The target is a protein N-acetyltransferase of the RimJ/RimL family, from Rhodobacterales. The binding site spans one helix and several nearby loops, mixing nonpolar side chains with positively charged arginines.

Target sequence: MIETDRLLLRPFEPRDLAAFAAINADPRVMRYFPSPKTDAETAEMLDRCAERWRTVGLAFSAVTDRDGRLLGMCGLHRPEGLPISPCVEIGWRLTPSAWGKGIASEAARAWLAWGWGQGLSEILAYTPTLNAPSRAVMARIGMAEAPELAFDHPEIAEGHPLRPMFVARIRRPAWPPSSPCAR

The starting design is a 64-residue minibinder that meets this site with two helices: SEEEILENYLELVALALKIFLDFAPKVSPENAFYGLDIFLAEVERLIEKYEDSLEEYREEERRR

Predicted complex (target, then binder):
Amino acid sequence: MIETDRLLLRPFEPRDLAAFAAINADPRVMRYFPSPKTDAETAEMLDRCAERWRTVGLAFSAVTDRDGRLLGMCGLHRPEGLPISPCVEIGWRLTPSAWGKGIASEAARAWLAWGWGQGLSEILAYTPTLNAPSRAVMARIGMAEAPELAFDHPEIAEGHPLRPMFVARIRRPAWPPSSPCAR
Amino acid sequence: SEEEILENYLELVALALKIFLDFAPKVSPENAFYGLDIFLAEVERLIEKYEDSLEEYREEERRR
């Protein structure tokens, strides 16, 4: 569990299912995915994230406010079957009411600091090239564009406008931050 | 400040525009219209969030 100024970051729990399912079904949230997720797909995702915490030691995780309301997802992940694999990626997905308040940046900075403390030396992020909001967050948290790593997502059909992926990278600083950027 | 809030949202609009302008000439007309729809939706979202942020800032200023 990680605490920031406004957030609690923790592994997903079964009680998160209803709220996370609503987020994954929202076409505004899922604009940069070929389709929203069904409730069953979200349940499988929750189960996989909980399992990866036990077996891998990192996973996409719940983002809540200080009152415990689920705002979405942010965390680290080891993707499989992508041209950038093996790597550690960082990702986020927030409910629309949480957008525009620096919440993605706050959560992401905390996960970066955590990752450096685990001995990671490099973290990537990727998203469709058209995803301006996520690219803005990547820039704000200090990630640099990595055009040499750009790829076409193998699970998205050829010719689909969302297939080209933008990649950004951040390397562990020579001097790690003394605390997460929570305050 | 209110000026900082506006500047932040204008920078986000500028980024979205740059992404669209880099994308559109490289693709078919159909995909260029897809990219245009994405850009217009992002601008609309940013205007809404700007207005929300400005209202929150002004509420906090009134409480001082």

All structures and shifts in binding described here come from computation, not experiment. Each step makes one edit to the binder and compares the result with the template, meaning the best design so far.

## Step 1: L12D

With L12D, predicted affinity is much higher. Leu12, on the binder's first helix, only grazes target Ala136. Aspartate keeps that light contact and also comes within reach of target Arg140, so a favorable pairing of charges is the likely benefit. Asp12 joins the template.

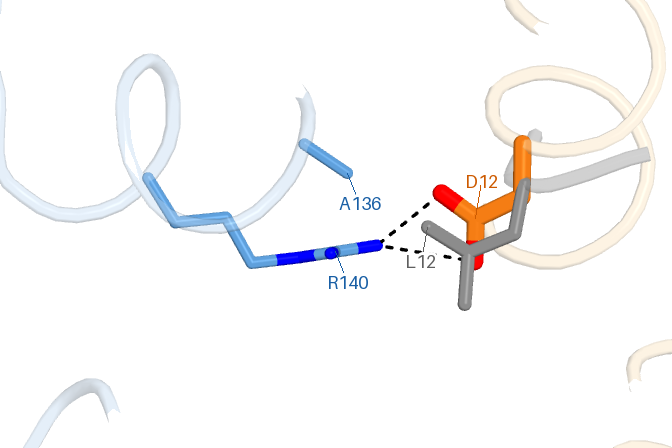
L12D beside target Ala136 and Arg140, with the old side chain in gray, the new one in orange and target residues in blue. In every panel, a dashed line is a polar contact in that particular model; only those that persist from model to model count as bonds in the text.

## Step 2: L15M

L15M leaves predicted affinity about the same. Leucine and methionine both rest against Arg135 and Ala136 on the target helix, and the more flexible nonpolar chain seems to do the same job. Leu15 stays.

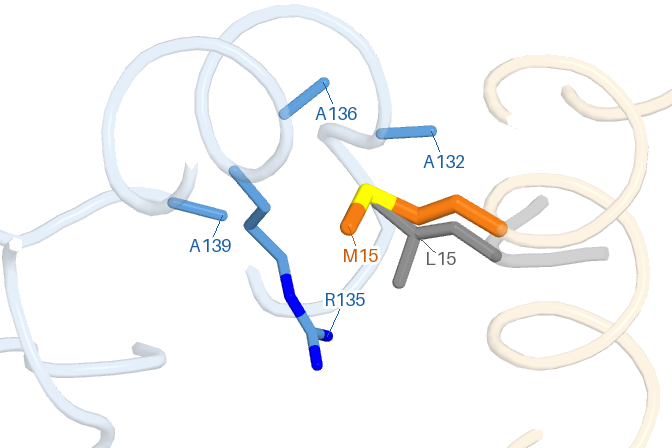
L15M with target Ala132, Arg135, Ala136 and Ala139.

## Step 3: Y34V

The calculation disfavors Y34V. From the binder's second helix, Tyr34 lies against a nonpolar loop patch made of target Leu130, Pro161 and Leu162. The shorter valine reaches only Pro161, and binder Ile38 also loses touch with target Arg31. Binder Arg45 picks up target Pro133, but the lost coverage probably matters more. Tyr34 is kept.

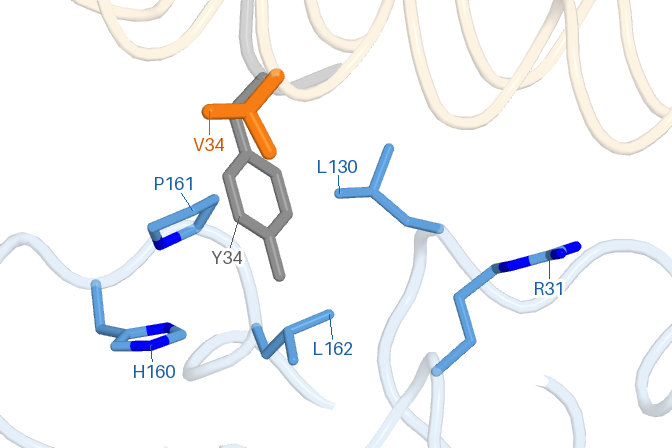
Y34V with target Arg31, Leu130, His160, Pro161 and Leu162.

## Step 4: K49Q

K49Q is favored by the calculation. Lys49, on the binder's second helix, holds a positive charge near target Arg140. Neutral glutamine plausibly relieves that repulsion, and it settles against target Gly100. The template now carries L12D+K49Q.

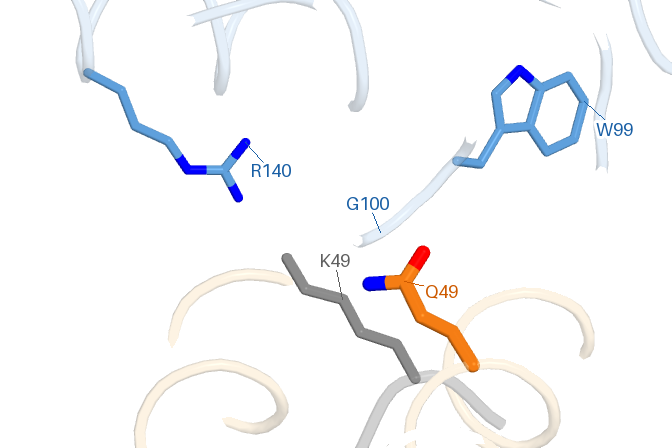
K49Q with target Trp99, Gly100 and Arg140.

## Step 5: I38W

Predicted affinity is much lower with I38W. Ile38, on the binder's second helix, nestles against target loop residues Arg31 and Tyr32. The tryptophan variant cannot be placed reliably on the target, so its contacts are unknown, though the large ring may simply not fit. The edit is dropped.

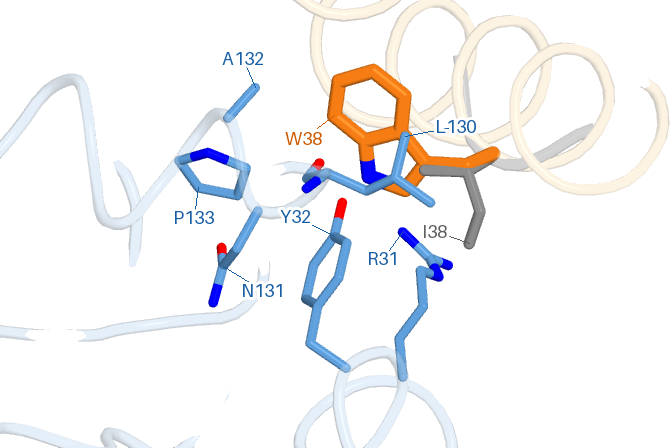
I38W laid onto the template's pose, with target Arg31, Tyr32 and Leu130 through Pro133.

## Step 6: G35M

G35M is strongly disfavored by the calculation. Gly35, on the binder's second helix, just brushes target Leu130. Methionine makes fuller contact there, but binder Tyr34 loses its own hold on that leucine. The added bulk may disturb a close fit, at a cost that a new hydrogen bond from binder Glu42 to target Tyr32 does not repay. Gly35 remains.

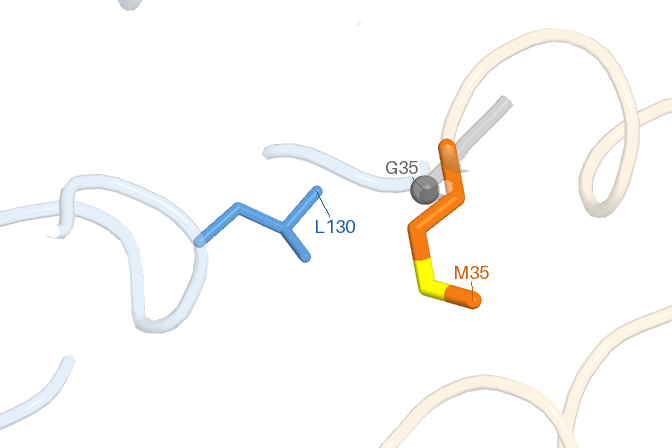
G35M next to target Leu130.

## Step 7: R45D

R45D gives higher predicted affinity. Arg45, on the binder's second helix, leans on target Trp99. Aspartate preserves that contact and adds salt bridges to target Arg28 and Arg31, suggesting that a negative charge suits this basic loop. Nearby, binder Glu42 now sits against target Tyr32, hydrogen bonding to it and to the backbone of target Ala132. The template becomes L12D+R45D+K49Q.

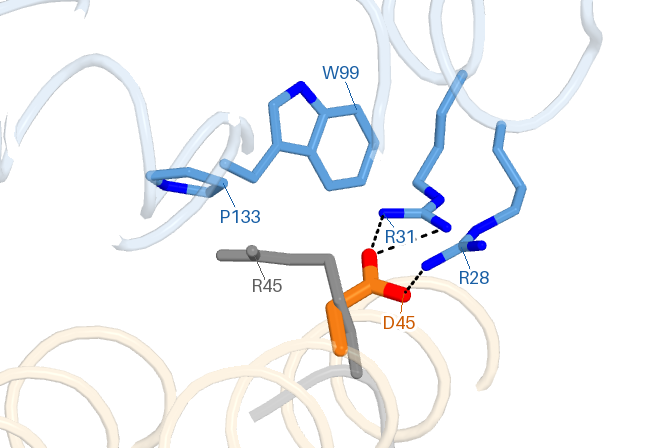
R45D with target Arg28, Arg31, Trp99 and Pro133.

## Step 8: F23Y

The calculation is essentially indifferent to F23Y. Phe23, on the binder's first helix, contacts target Leu130 and Pro161. Tyrosine keeps only Leu130, so an aromatic ring against that leucine may be the main requirement. The template retains Phe23.

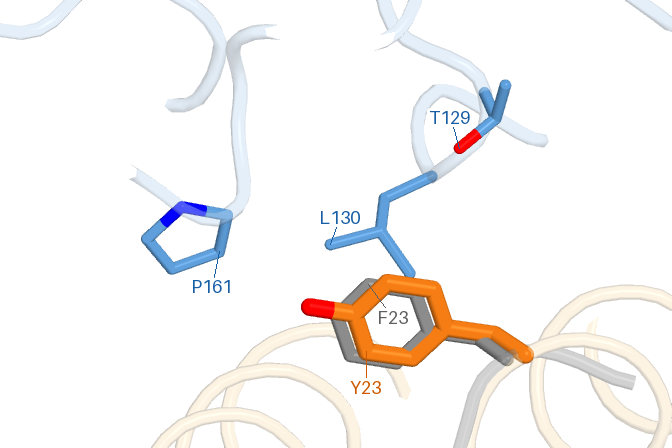
F23Y with target Thr129, Leu130 and Pro161.

## Step 9: Y9L

Predicted affinity hardly moves with Y9L. Neither side chain makes lasting contact with the target from this first-helix position, which fits the lack of an effect. Tyr9 stays.

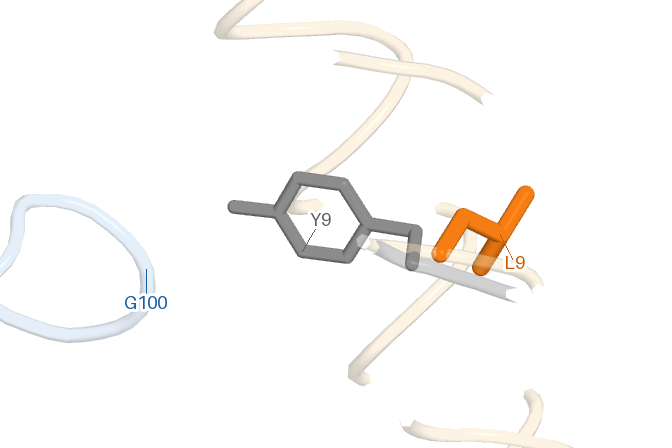
Y9L with target Gly100.

## Step 10: A16L

A16L lowers predicted affinity. Ala16, on the binder's first helix, lightly touches target Ala132, while leucine presses against it. Binder Glu42 loses its hydrogen bond to that alanine's backbone and pairs with target Arg31 instead. The larger side chain appears to displace a useful polar contact, and it is not carried forward.

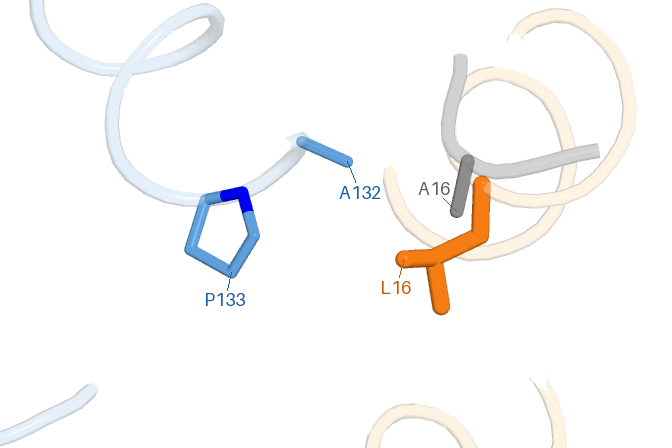
A16L with target Ala132 and Pro133.

## Step 11: N31Y

N31Y is disfavored by the calculation. Asn31, on the binder's second helix, hydrogen bonds to the backbone of target Gly159 and lies against target Pro161. Tyrosine keeps the proline contact but gives up the hydrogen bond, the probable source of the penalty. Asn31 is retained.

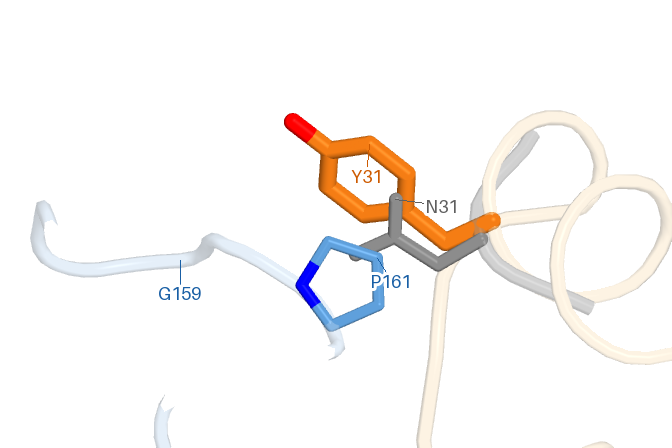
N31Y with target Gly159 and Pro161.

## Step 12: G35Y

With G35Y, predicted affinity is lower. Tyrosine meets target Leu130 more fully than glycine does, and binder Phe20 and Phe23 gain contacts too. However, binder Glu42 loses its packing against target Tyr32 and its hydrogen bond to the backbone of target Ala132. As with methionine, filling this space seems to unsettle the interface elsewhere. The template keeps glycine.

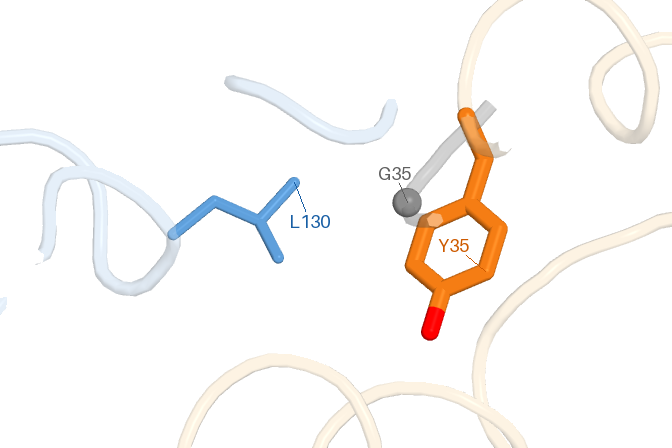
G35Y next to target Leu130.

## Step 13: Y34F

Y34F makes little difference to predicted affinity. Phenylalanine covers target Leu130, Pro161 and Leu162 just as tyrosine does. Read alongside the valine result, this suggests that the ring does the work and the hydroxyl is dispensable. The template is unchanged.

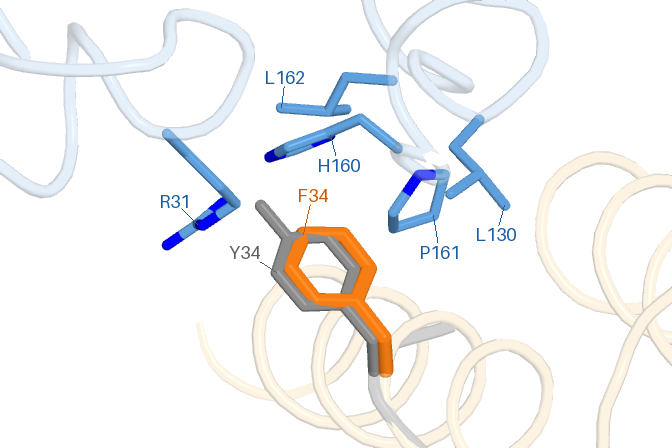
Y34F with target Arg31, Leu130, His160, Pro161 and Leu162.

## Step 14: F23K

F23K makes predicted affinity far lower. Where phenylalanine sits firmly against target Leu130 and Pro161, lysine only skims target Thr129, Leu130 and Pro164. A flexible, charged chain is presumably a poor substitute for a ring on this largely nonpolar surface. Phe23 remains.

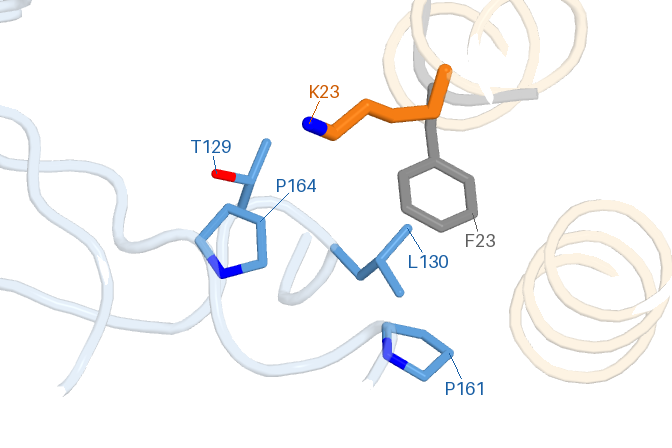
F23K with target Thr129, Leu130, Pro161 and Pro164.

## Step 15: A16I

The calculation disfavors A16I. Like leucine, isoleucine turns a light touch on target Ala132 into full contact, and binder Glu42 again trades its backbone hydrogen bond for a salt bridge to target Arg31. The same response to two different shapes points to size as the problem. Ala16 is kept.

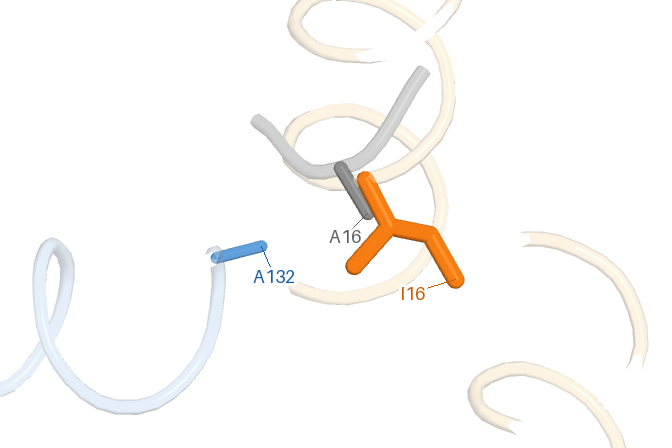
A16I beside target Ala132.

## Step 16: L15Y

Predicted affinity holds roughly steady with L15Y. In the current template, binder Leu15 contacts target Ala136, and tyrosine extends that to target Ala132 and Arg135. The wider footprint brings no clear gain, for reasons the contacts do not reveal. Leu15 stays.

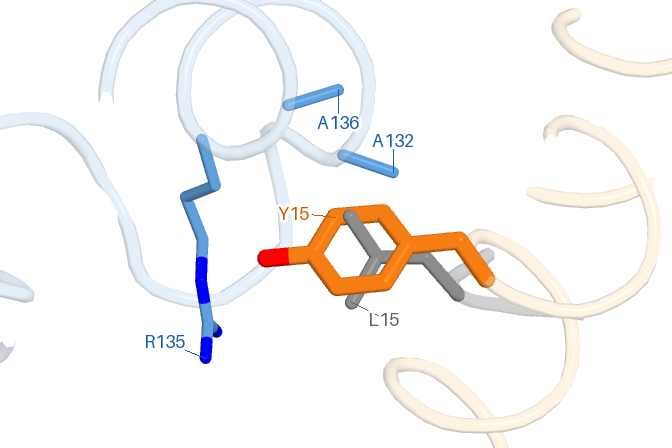
L15Y with target Ala132, Arg135 and Ala136.

## Step 17: I38Y

I38Y results in lower predicted affinity. Tyrosine keeps isoleucine's contacts with target Arg31 and Tyr32 and reaches on to target Leu130 and Leu162. But binder Tyr34 loses Leu162, while binder Glu42 turns to Arg31, giving up its packing against Tyr32 and its hydrogen bond to target Ala132. The ring seems to crowd its neighbors, which would also fit the tryptophan result. Ile38 is retained.

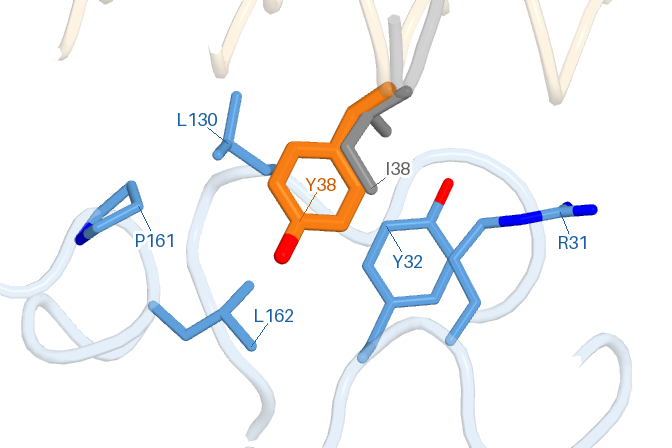
I38Y with target Arg31, Tyr32, Leu130, Pro161 and Leu162.

## Step 18: E48D

E48D is neither clearly favored nor disfavored by the calculation. Glu48, on the binder's second helix, forms a salt bridge with target Arg28, whereas the shorter aspartate has no consistent target contact. That bridge may be expendable because binder Asp45 already engages the same arginine. The template keeps Glu48.

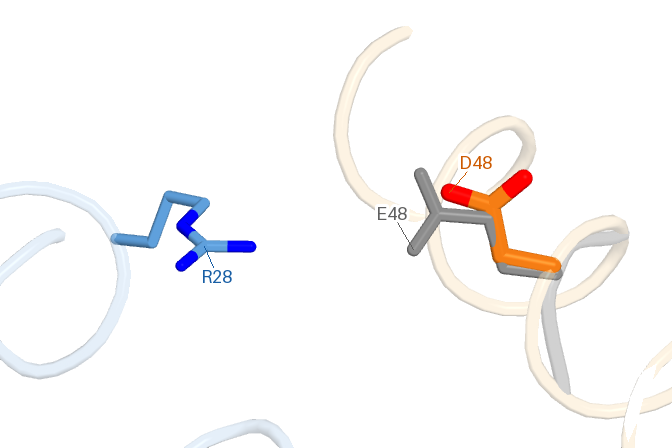
E48D with target Arg28.

## The final design

The best design overall is L12D+R45D+K49Q, with much higher predicted affinity than the start and a confidently modelled interface.

Final sequence: SEEEILENYLEDVALALKIFLDFAPKVSPENAFYGLDIFLAEVEDLIEQYEDSLEEYREEERRR

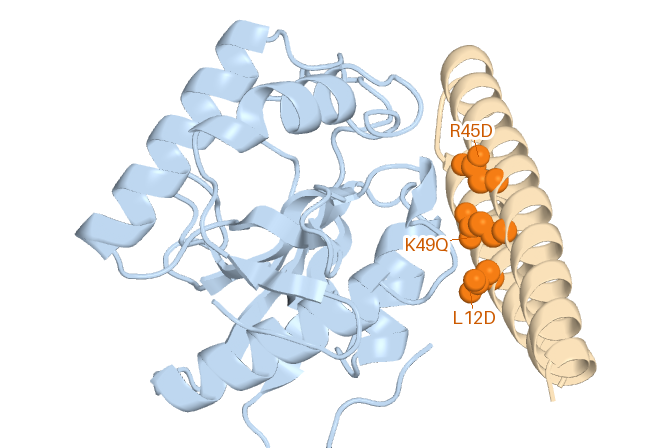
The whole final complex, with the target in pale blue, the binder in pale orange and the side chains of L12D+R45D+K49Q as orange spheres.

## What this target wants from a binder

The predictions favor aromatic rings at binder positions 23 and 34, covering the target patch of Leu130, Pro161 and Leu162. Phenylalanine or tyrosine serves at either position, while lysine at 23 and valine at 34 are disfavored. Binder Ile19 also lies against target Leu130, Ala132 and Arg135, although no edit tests its importance.

Around that core, the calculation favors complementing the target's arginines. In the final model, binder Asp12 forms a salt bridge with target Arg140, and binder Asp45 pairs with target Arg28 and Arg31. At binder position 49, neutral glutamine is preferred to lysine. Hydrogen bonds to the target backbone also appear worth preserving, from binder Asn31 to target Gly159 and, on indirect evidence, from binder Glu42 to target Ala132.

Binder positions 9, 15 and 48 tolerate the substitutions tried. Extra bulk is best avoided at binder positions 16, 35 and 38, where new contacts tend to come at the expense of existing ones and the predictions favor alanine, glycine and isoleucine, respectively.